Tuning a nanobody against a streptococcal DUF1492 protein

A surface that mixes exposed hydrocarbon with charged groups asks a binder to cover the greasy parts without stranding the polar ones away from water. This site on a DUF1492 domain-containing protein from Streptococcus poses that problem, with tyrosine and isoleucines lying among aspartates on helices joined by a short loop.

The target sequence is: MSRNQTKAELMLKRLKGLKLSIRELEKEMNCSNILITSPQFSDMKVSGGIRQSQEDKNIAIISQNEWYLDKISELQKEKTKLLDNIYKLDDIGQINVLIAAYLTYDTFEEAWDGLNISSSTFYSIKRKAIIKLNEVISK

The starting nanobody is: EVQLVESGGGLVQPGGSLTLSCAASGFTFSEHVMAWYRQAPGKKRELVAFIRANDPTAYMDSVKGRFTISRDNAKNSVYLQMNSLRAEDTAVYYCAAGLSMGNLNSWGQGTLVTVSS

Predicted complex (target, then binder):
């Protein structure tokens, strides 16, 4: 059973969700490009030559990439807006902990290791940072 | 064309002072966030301080009370006054700009600060 979450905690959860969604879309775009360019898709056995097949591959890659990049752009815009709220804090240490915890790394352990601080220091700063963030975004 | 040009770096003794300047052109300076980053040899680049048009400034903890970021919109410039310098402040210092801290898309080439006895 989860506790009631502050507005700041909900925003940070959304921020992490946006990071993961962008990562998945980038991965899907790369996989789609690989499939389109694969030798099996090339179909070198098509009668009459391969000029039409290569143009069809190029058009498919361009169209697929445009769709993914447009979607990623929309999510990046929202991510930037949420990230700007973190930068309203006046303590760069608190900013760094929140960014490490919810954007840069996948786990909190990776985050405090990456920041080269102890777990107790990490959680102490994170708690203070969330309190301050909630004050900033609630007004 | 957007340009950020840092200056004022040099060699200074521990306890000394230095003022870094960053002259900006090619954008509406008064609307932009300006930041100073630094990168020491073998270390990742870190945010030192930033200043927005209407928001409070922010500093990394190790430079609070020693460094002051300021801006002059008439001169399209941001400054970093560095006092009580320590060996650990040795780094290349970079000026950065953007419409938000989440979107810093303009960077200078950097100016070297060396603090050594």
């Amino acid at each position: 059973m989860s506790r009631n979450q502050t507005k700041a905690e909900l925003m940070l959860k959304r921020l992490k969700g946006l990071k993961l969604s962008i990562r998945e879309l980038e991965k899907e775009m790369n996989c789609s490009n690989i499939l389109i360019t694969s030798p099996q898709f090339s179909d070198m056995k098509v009668s009459g030559g391969i000029r039409q097949s290569q143009e069809d591959k190029n058009i498919a890659i361009i169209s697929q990439n445009e769709w993914y990049l447009d979607k990623i752009s929309e999510l990046q815009k929202e991510k930037t807006k949420l990230l700007d709220n973190i930068y309203k804090l006046d303590d760069i240490g608190q900013i760094n902990v929140l960014i490490a915890a919810y954007l840069t790394y996948d786990t909190f352990e990776e985050a405090w290791d990456g920041l080269n601080i102890s777990s107790s220091t990490f959680y102490s700063i994170k708690r203070k940072a969330i309190i301050k963030l909630n004050e900033v975004i609630s007004k | 064309e957007v340009q950020l040009v840092e200056s004022g770096g040099g060699l200074v003794q521990p306890g000394g002072s230095l003022t870094l300047s960053c002259a900006a052109s090619g954008f509406t300076f008064s609307e932009h966030v300006m930041a100073w980053y630094r990168q020491a040899p073998g270390k990742k680049r870190e945010l030192v301080a930033f200043i927005r048009a209407n928001d409070p400034t922010a500093y990394m903890d190790s430079v609070k009370g020693r460094f002051t970021i300021s801006r002059d919109n008439a001169k399209n410039s941001v400054y970093l006054q560095m006092n009580s310098l320590r060996a650990e402040d040795t780094a290349v210092y970079y000026c950065a700009a953007g419409l938000s801290m989440g979107n810093l898309n303009s960077w200078g080439q950097g100016t070297l600060v060396t603090v050594s006895s």

Residues are numbered sequentially along each chain, not by an antibody scheme. All structures here, and all verdicts on whether a change strengthens, weakens or preserves binding, are computed rather than measured.

At the start, the binder's F50 in CDR2 rests against target Y87, I92 and I95, and its framework residues L47 and M60 also meet I92. Binder A58 touches D90 in the target's loop, while binder K64 forms a salt bridge with neighbouring D91. In CDR3, M101 lies against target Y87, and S100 and the backbone of G102 hydrogen-bond to target D84. Each candidate changes the running best, initially this nanobody, and is compared with it.

The R52I variant shows poorer predicted binding. The arginine, in CDR2, only grazes target Y87 and K88, yet with isoleucine there the binder cannot be placed reliably. A long polar side chain may suit this spot better than a branched hydrocarbon. The starting design stays.

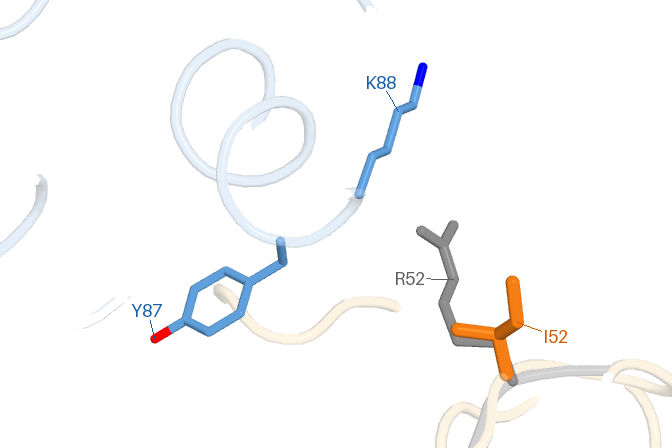
R52I is laid onto the earlier design's pose, with the old side chain gray, the new one orange and target Y87 and K88 blue. Here and below, any dashes link polar atoms that lie close in one sampled model; the text goes by what most predictions agree on, which may be fewer bonds.

With G102P in place, binding to the target is predicted to be stronger than for the running best. Proline has no amide hydrogen to donate, and the backbone bond to target D84 gives way to packing against T80, L83, D84 and Y87. Elsewhere, binder S100 loses its hydrogen bond to D84, binder R52 gains a salt bridge to it, and binder Y59 pairs backbone to backbone with target I92. Filling space or restraining a flexible loop could explain the gain. G102P is carried forward.

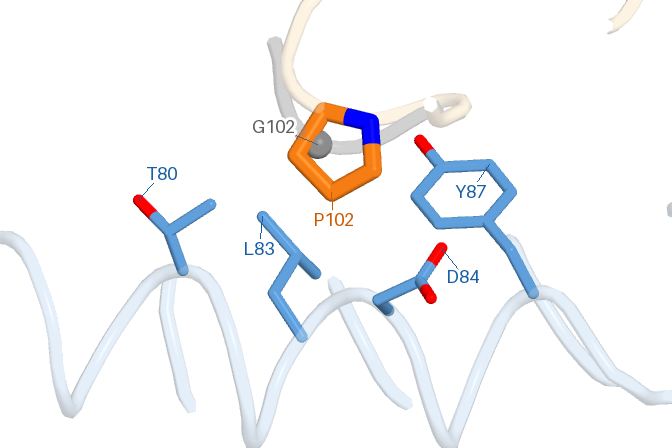
G102P is shown with target T80, L83, D84 and Y87.

With R52W/N103F applied, binding is expected to be reduced. Tryptophan leans on target Y87 but gives up arginine's salt bridge to D84 and hydrogen bond to the Y87 backbone. In CDR3, F103 settles against target T80, which asparagine only brushed, while binder P102 loses that contact. The lost polar bonds are a plausible cost, though the changes are not tested separately. Neither is kept.

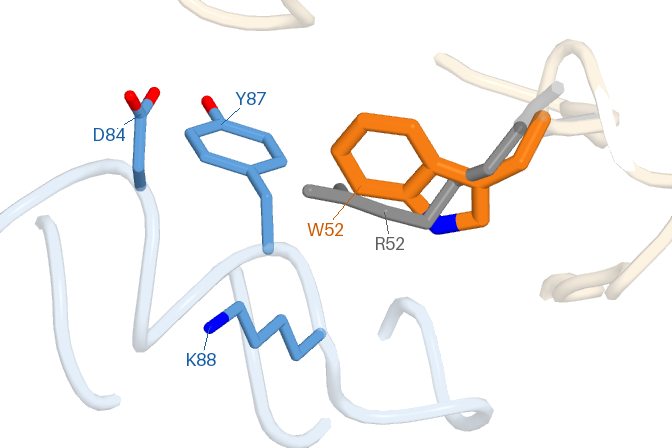
R52W is shown with target D84, Y87 and K88.

The P56H variant shows far better predicted binding. Proline at this CDR2 position has no lasting contact with the target, whereas histidine hydrogen-bonds to the backbone of target K88 and L89 and rests against D90. Backbone groups at the end of a helix often lack partners, and the imidazole ring probably supplies one. P56H joins G102P in the running best.

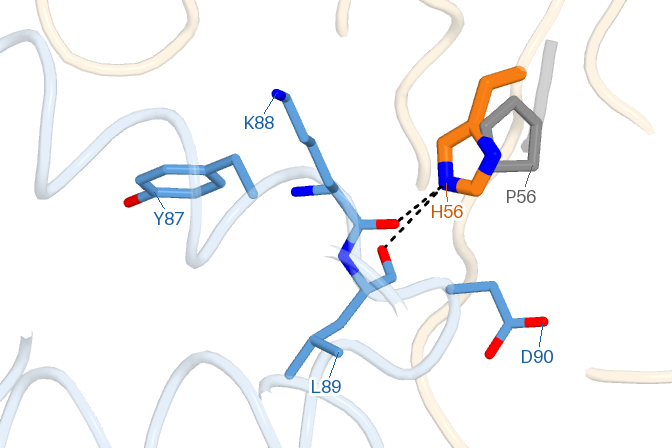
P56H is shown with target Y87, K88, L89 and D90.

With N103Y in place, modelled binding is weaker than for the running best. Tyrosine merely skims target T80 and L83, little more than asparagine does, and binder P102 loses its packing against target T80 and D84. The ring seems to disturb its neighbour while offering little in return, so N103 stays.

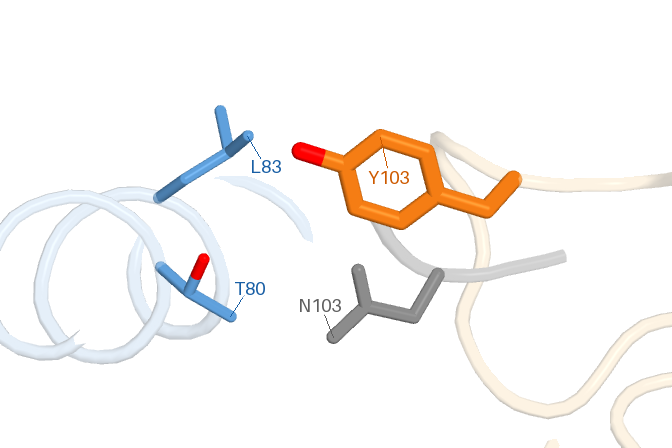
N103Y is shown with target T80 and L83.

With P102D applied, binding is expected to be maintained. Aspartate keeps the contact with target L83 but gives up those with T80, D84 and Y87. Proline's broader packing therefore appears dispensable, although with no gain the running best keeps P102.

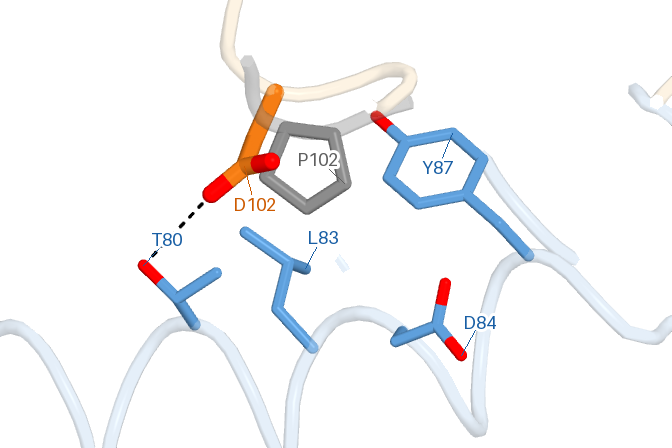
P102D is shown with target T80, L83, D84 and Y87.

The P102Q variant shows essentially unchanged predicted binding. Glutamine lies against target L83 and Y87 and hydrogen-bonds to the T80 backbone, while binder M60 loses touch with target I92. Proline, aspartate and glutamine all reach L83 and all allow less backbone freedom than glycine, either of which may be why they fare alike. The change is not adopted.

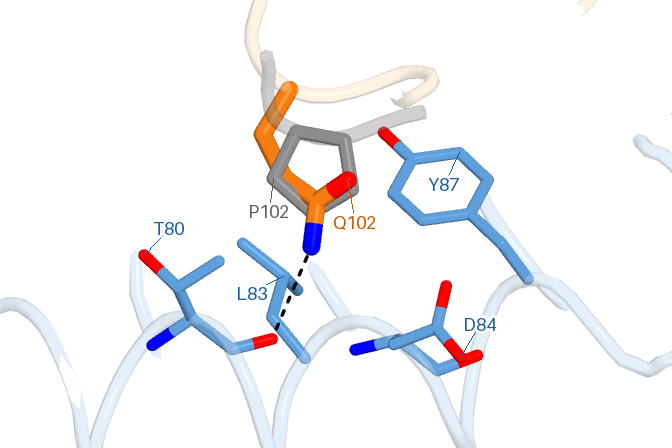
P102Q is shown with target T80, L83, D84 and Y87.

With M101L in place, computed binding is far weaker than for the running best. Leucine still meets target Y87, but binder P102 comes away from target T80 and D84, and binder Y59 loses a backbone hydrogen bond with target D90. Hydrophobicity alone is apparently not enough: methionine's flexible, unbranched chain may fit where a branched one unsettles the interface. M101 stays.

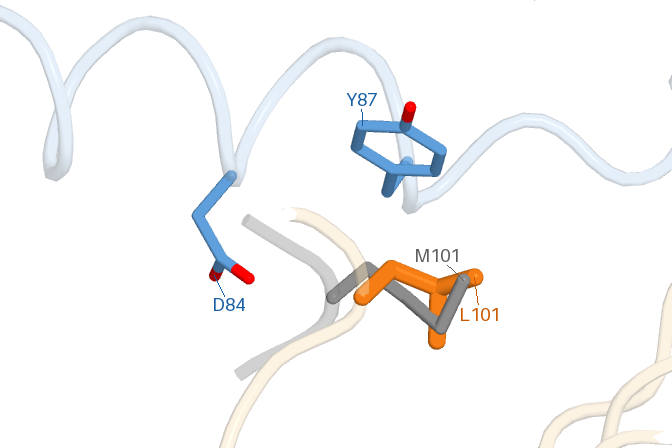
M101L is shown with target D84 and Y87.

With M101D applied, binding is expected to be greatly reduced. Aspartate leaves target Y87 for a salt bridge with K79 and contact with L83, and the whole binder shifts. New contacts form, including a backbone hydrogen bond from binder L47 to target N96. However, binder F50 parts from target Y87, R52 from target D84, and A58 from target D90. The new salt bridge seems a poor trade for the original arrangement, and the candidate is dropped.

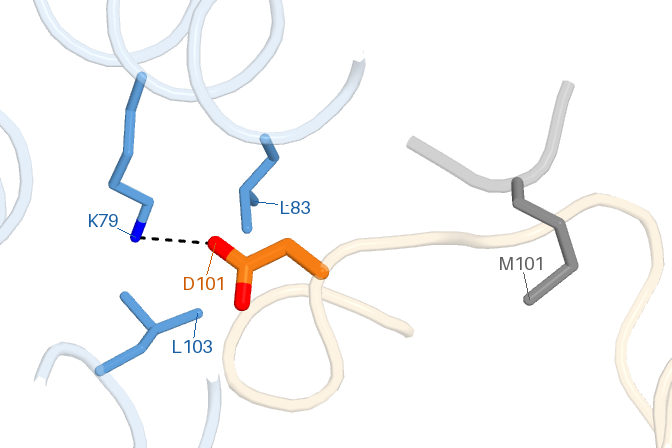
M101D is shown with target K79, L83 and L103, with the old binder laid onto the new pose.

The R52P/A58V variant shows far poorer predicted binding. Proline cannot reproduce arginine's bonds to target D84 and Y87, and valine adds bulk where alanine meets target D90. No dependable structure emerges, and the loss cannot be assigned to either change. Both are discarded.

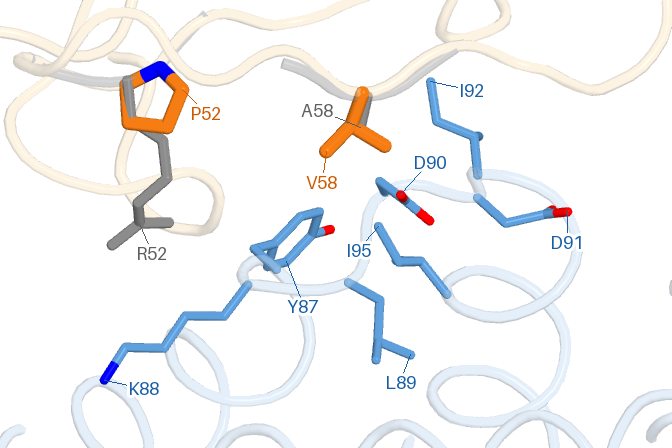
R52P/A58V is laid onto the earlier design's pose, near target Y87, K88, D90 and I92.

With A58S/N103D in place, predicted binding is about the same as for the running best. Serine preserves the contact with target D90 and adds a hydrogen bond to the L89 backbone, while binder D103 loses asparagine's faint touch on target T80. The changes may each be neutral or may offset one another. Neither is carried forward.

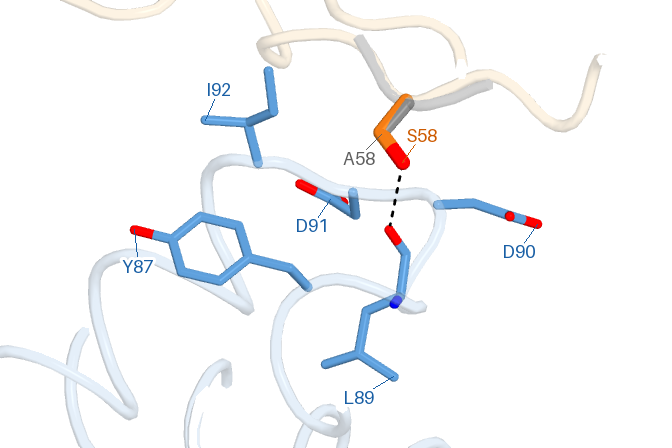
A58S is shown with target Y87, L89, D90, D91 and I92.

With H56D/M101S applied, binding is expected to fall sharply. The complex cannot be modelled with confidence, so any explanation rests on the old contacts. Aspartate would replace histidine's backbone bonding with a negative charge near target D90, and serine offers little to cover target Y87. Either could be costly, and the running best stands.

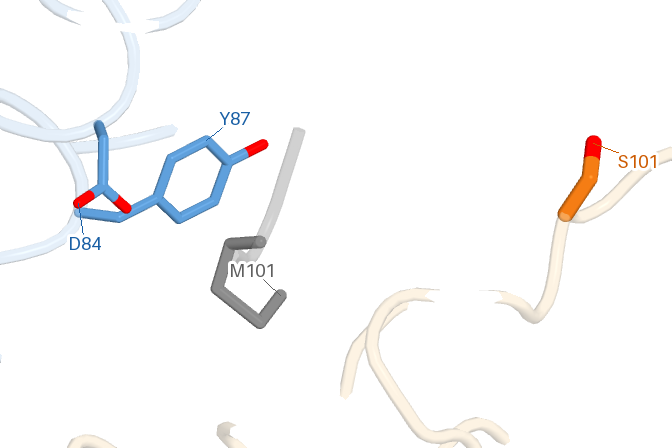
M101S is laid onto the earlier design's pose, beside target D84 and Y87.

The S100R/P102D variant shows better predicted binding. Binder S100 only brushes target D84 in the running best, whereas R100 lies against target T80. D102 again keeps just the target L83 contact, and binder M60 parts from target I92. Since P102D alone is about neutral, the arginine probably supplies the gain, perhaps through its longer reach, though it may depend on the aspartate nearby. Both changes are carried forward.

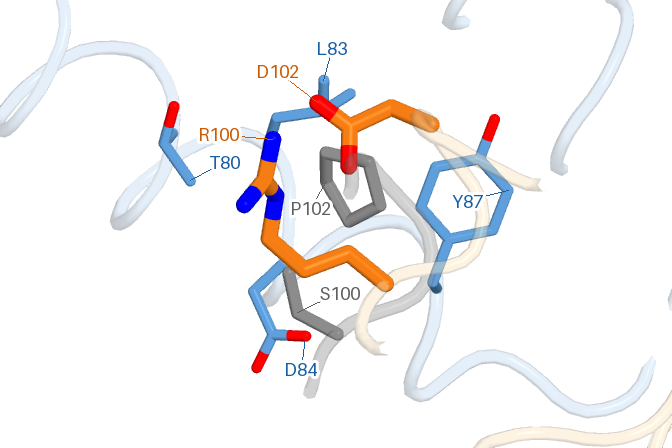
S100R/P102D is shown with target T80, L83, D84 and Y87.

With A58F in place, modelled binding is far weaker than for the running best. Alanine sits directly against target D90, and the phenylalanine variant finds no reliable placement. Together with the tolerated serine candidate, this suggests room for only a small side chain beside the target's loop. A58 stays.

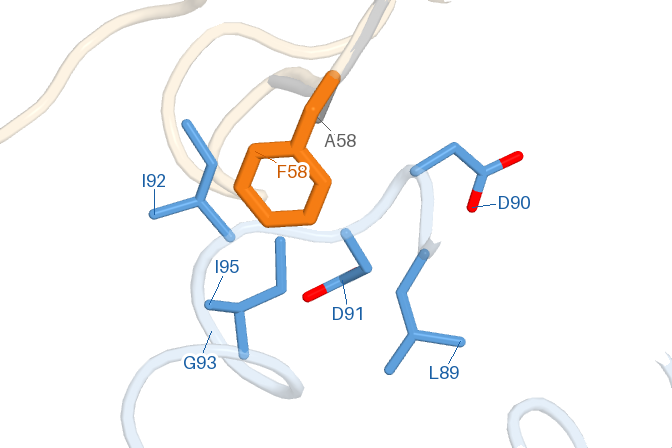
A58F is laid onto the earlier design's pose, near target L89, D90, D91, I92, G93 and I95.

With Y59R applied, binding is expected to be maintained. This CDR2 position bonds through its backbone to the backbone of target D90 and I92, which may explain why its side chain can be exchanged. Arginine adds a hydrogen bond to the D90 backbone, but binder K64 loses its packing and salt bridge with target D91. The running best keeps Y59.

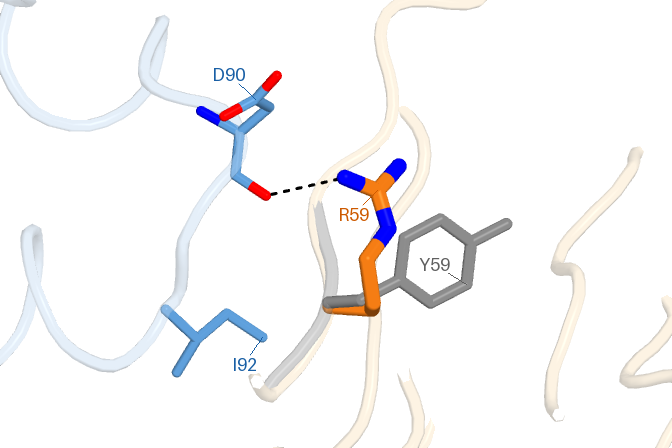
Y59R is shown with target D90 and I92.

The R100N/M101R variant shows far poorer predicted binding. It shortens the side chain that reaches target T80 and puts a charge where methionine meets target Y87. No trustworthy structure results. The loss fits the other replacements of M101, but this pair does not isolate the cause, and neither change is kept.

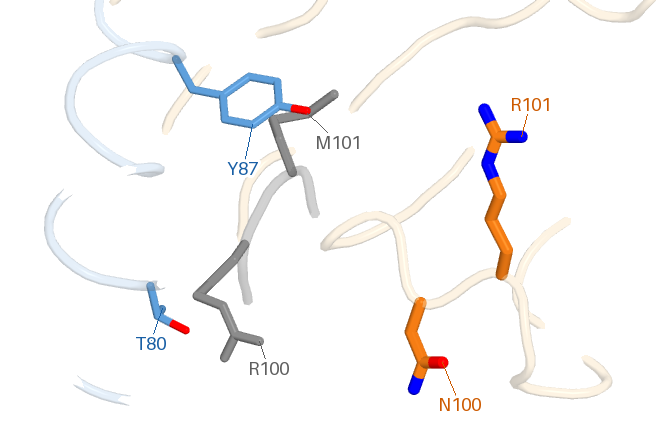
R100N/M101R is laid onto the earlier design's pose, beside target T80 and Y87.

With F50M in place, computed binding is far weaker than for the running best. Methionine still touches target Y87 but no longer reaches I92 or I95, and the return of binder M60 to I92 does not compensate. A broad aromatic ring probably spans this hydrophobic patch as a slender chain cannot. F50 stays.

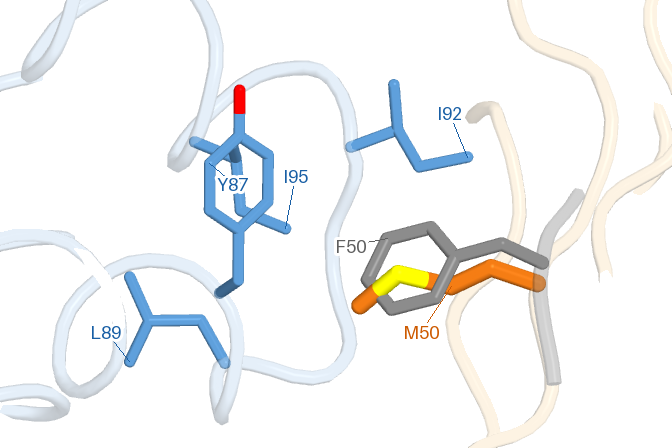
F50M is shown with target Y87, L89, I92 and I95.

The best design overall carries P56H/S100R/G102D relative to the start and is predicted to bind far better, with a confidently modelled interface. Its sequence is: EVQLVESGGGLVQPGGSLTLSCAASGFTFSEHVMAWYRQAPGKKRELVAFIRANDHTAYMDSVKGRFTISRDNAKNSVYLQMNSLRAEDTAVYYCAAGLRMDNLNSWGQGTLVTVSS

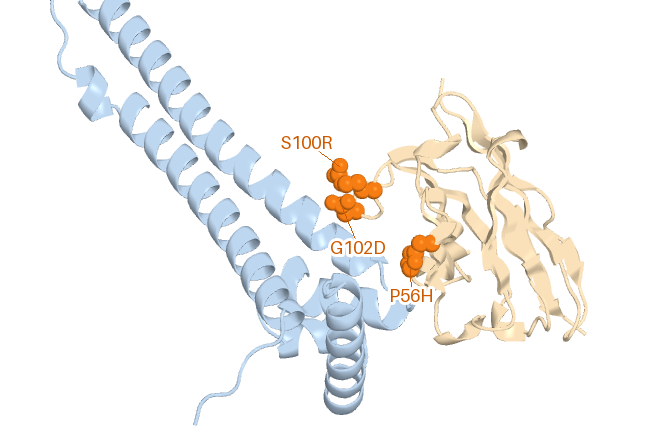
The final complex is shown with the target pale blue, the binder pale orange and the side chains that differ from the start as orange spheres.

For this target, the predictions favor a hydrophobic centre, with the binder's aromatic F50 across target Y87, I92 and I95, its unbranched M101 against Y87, and its L47 beside I92. Around that centre they favor polar partners: binder H56 for the backbone of target K88 and L89, and binder R52 for target D84. The target's loop also meets the backbone of binder position 59 and the charge of binder K64, although binder D61 remains close to the like-charged target D91.

In CDR3, the predictions favor arginine at 100 reaching target T80, at least alongside D102, and accept proline, aspartate or glutamine at 102 against target L83. They argue against bulk at binder position 58, aromatic rings at 103, nonpolar replacements for R52, and giving up F50 or M101, even for the similarly hydrophobic residues tried here.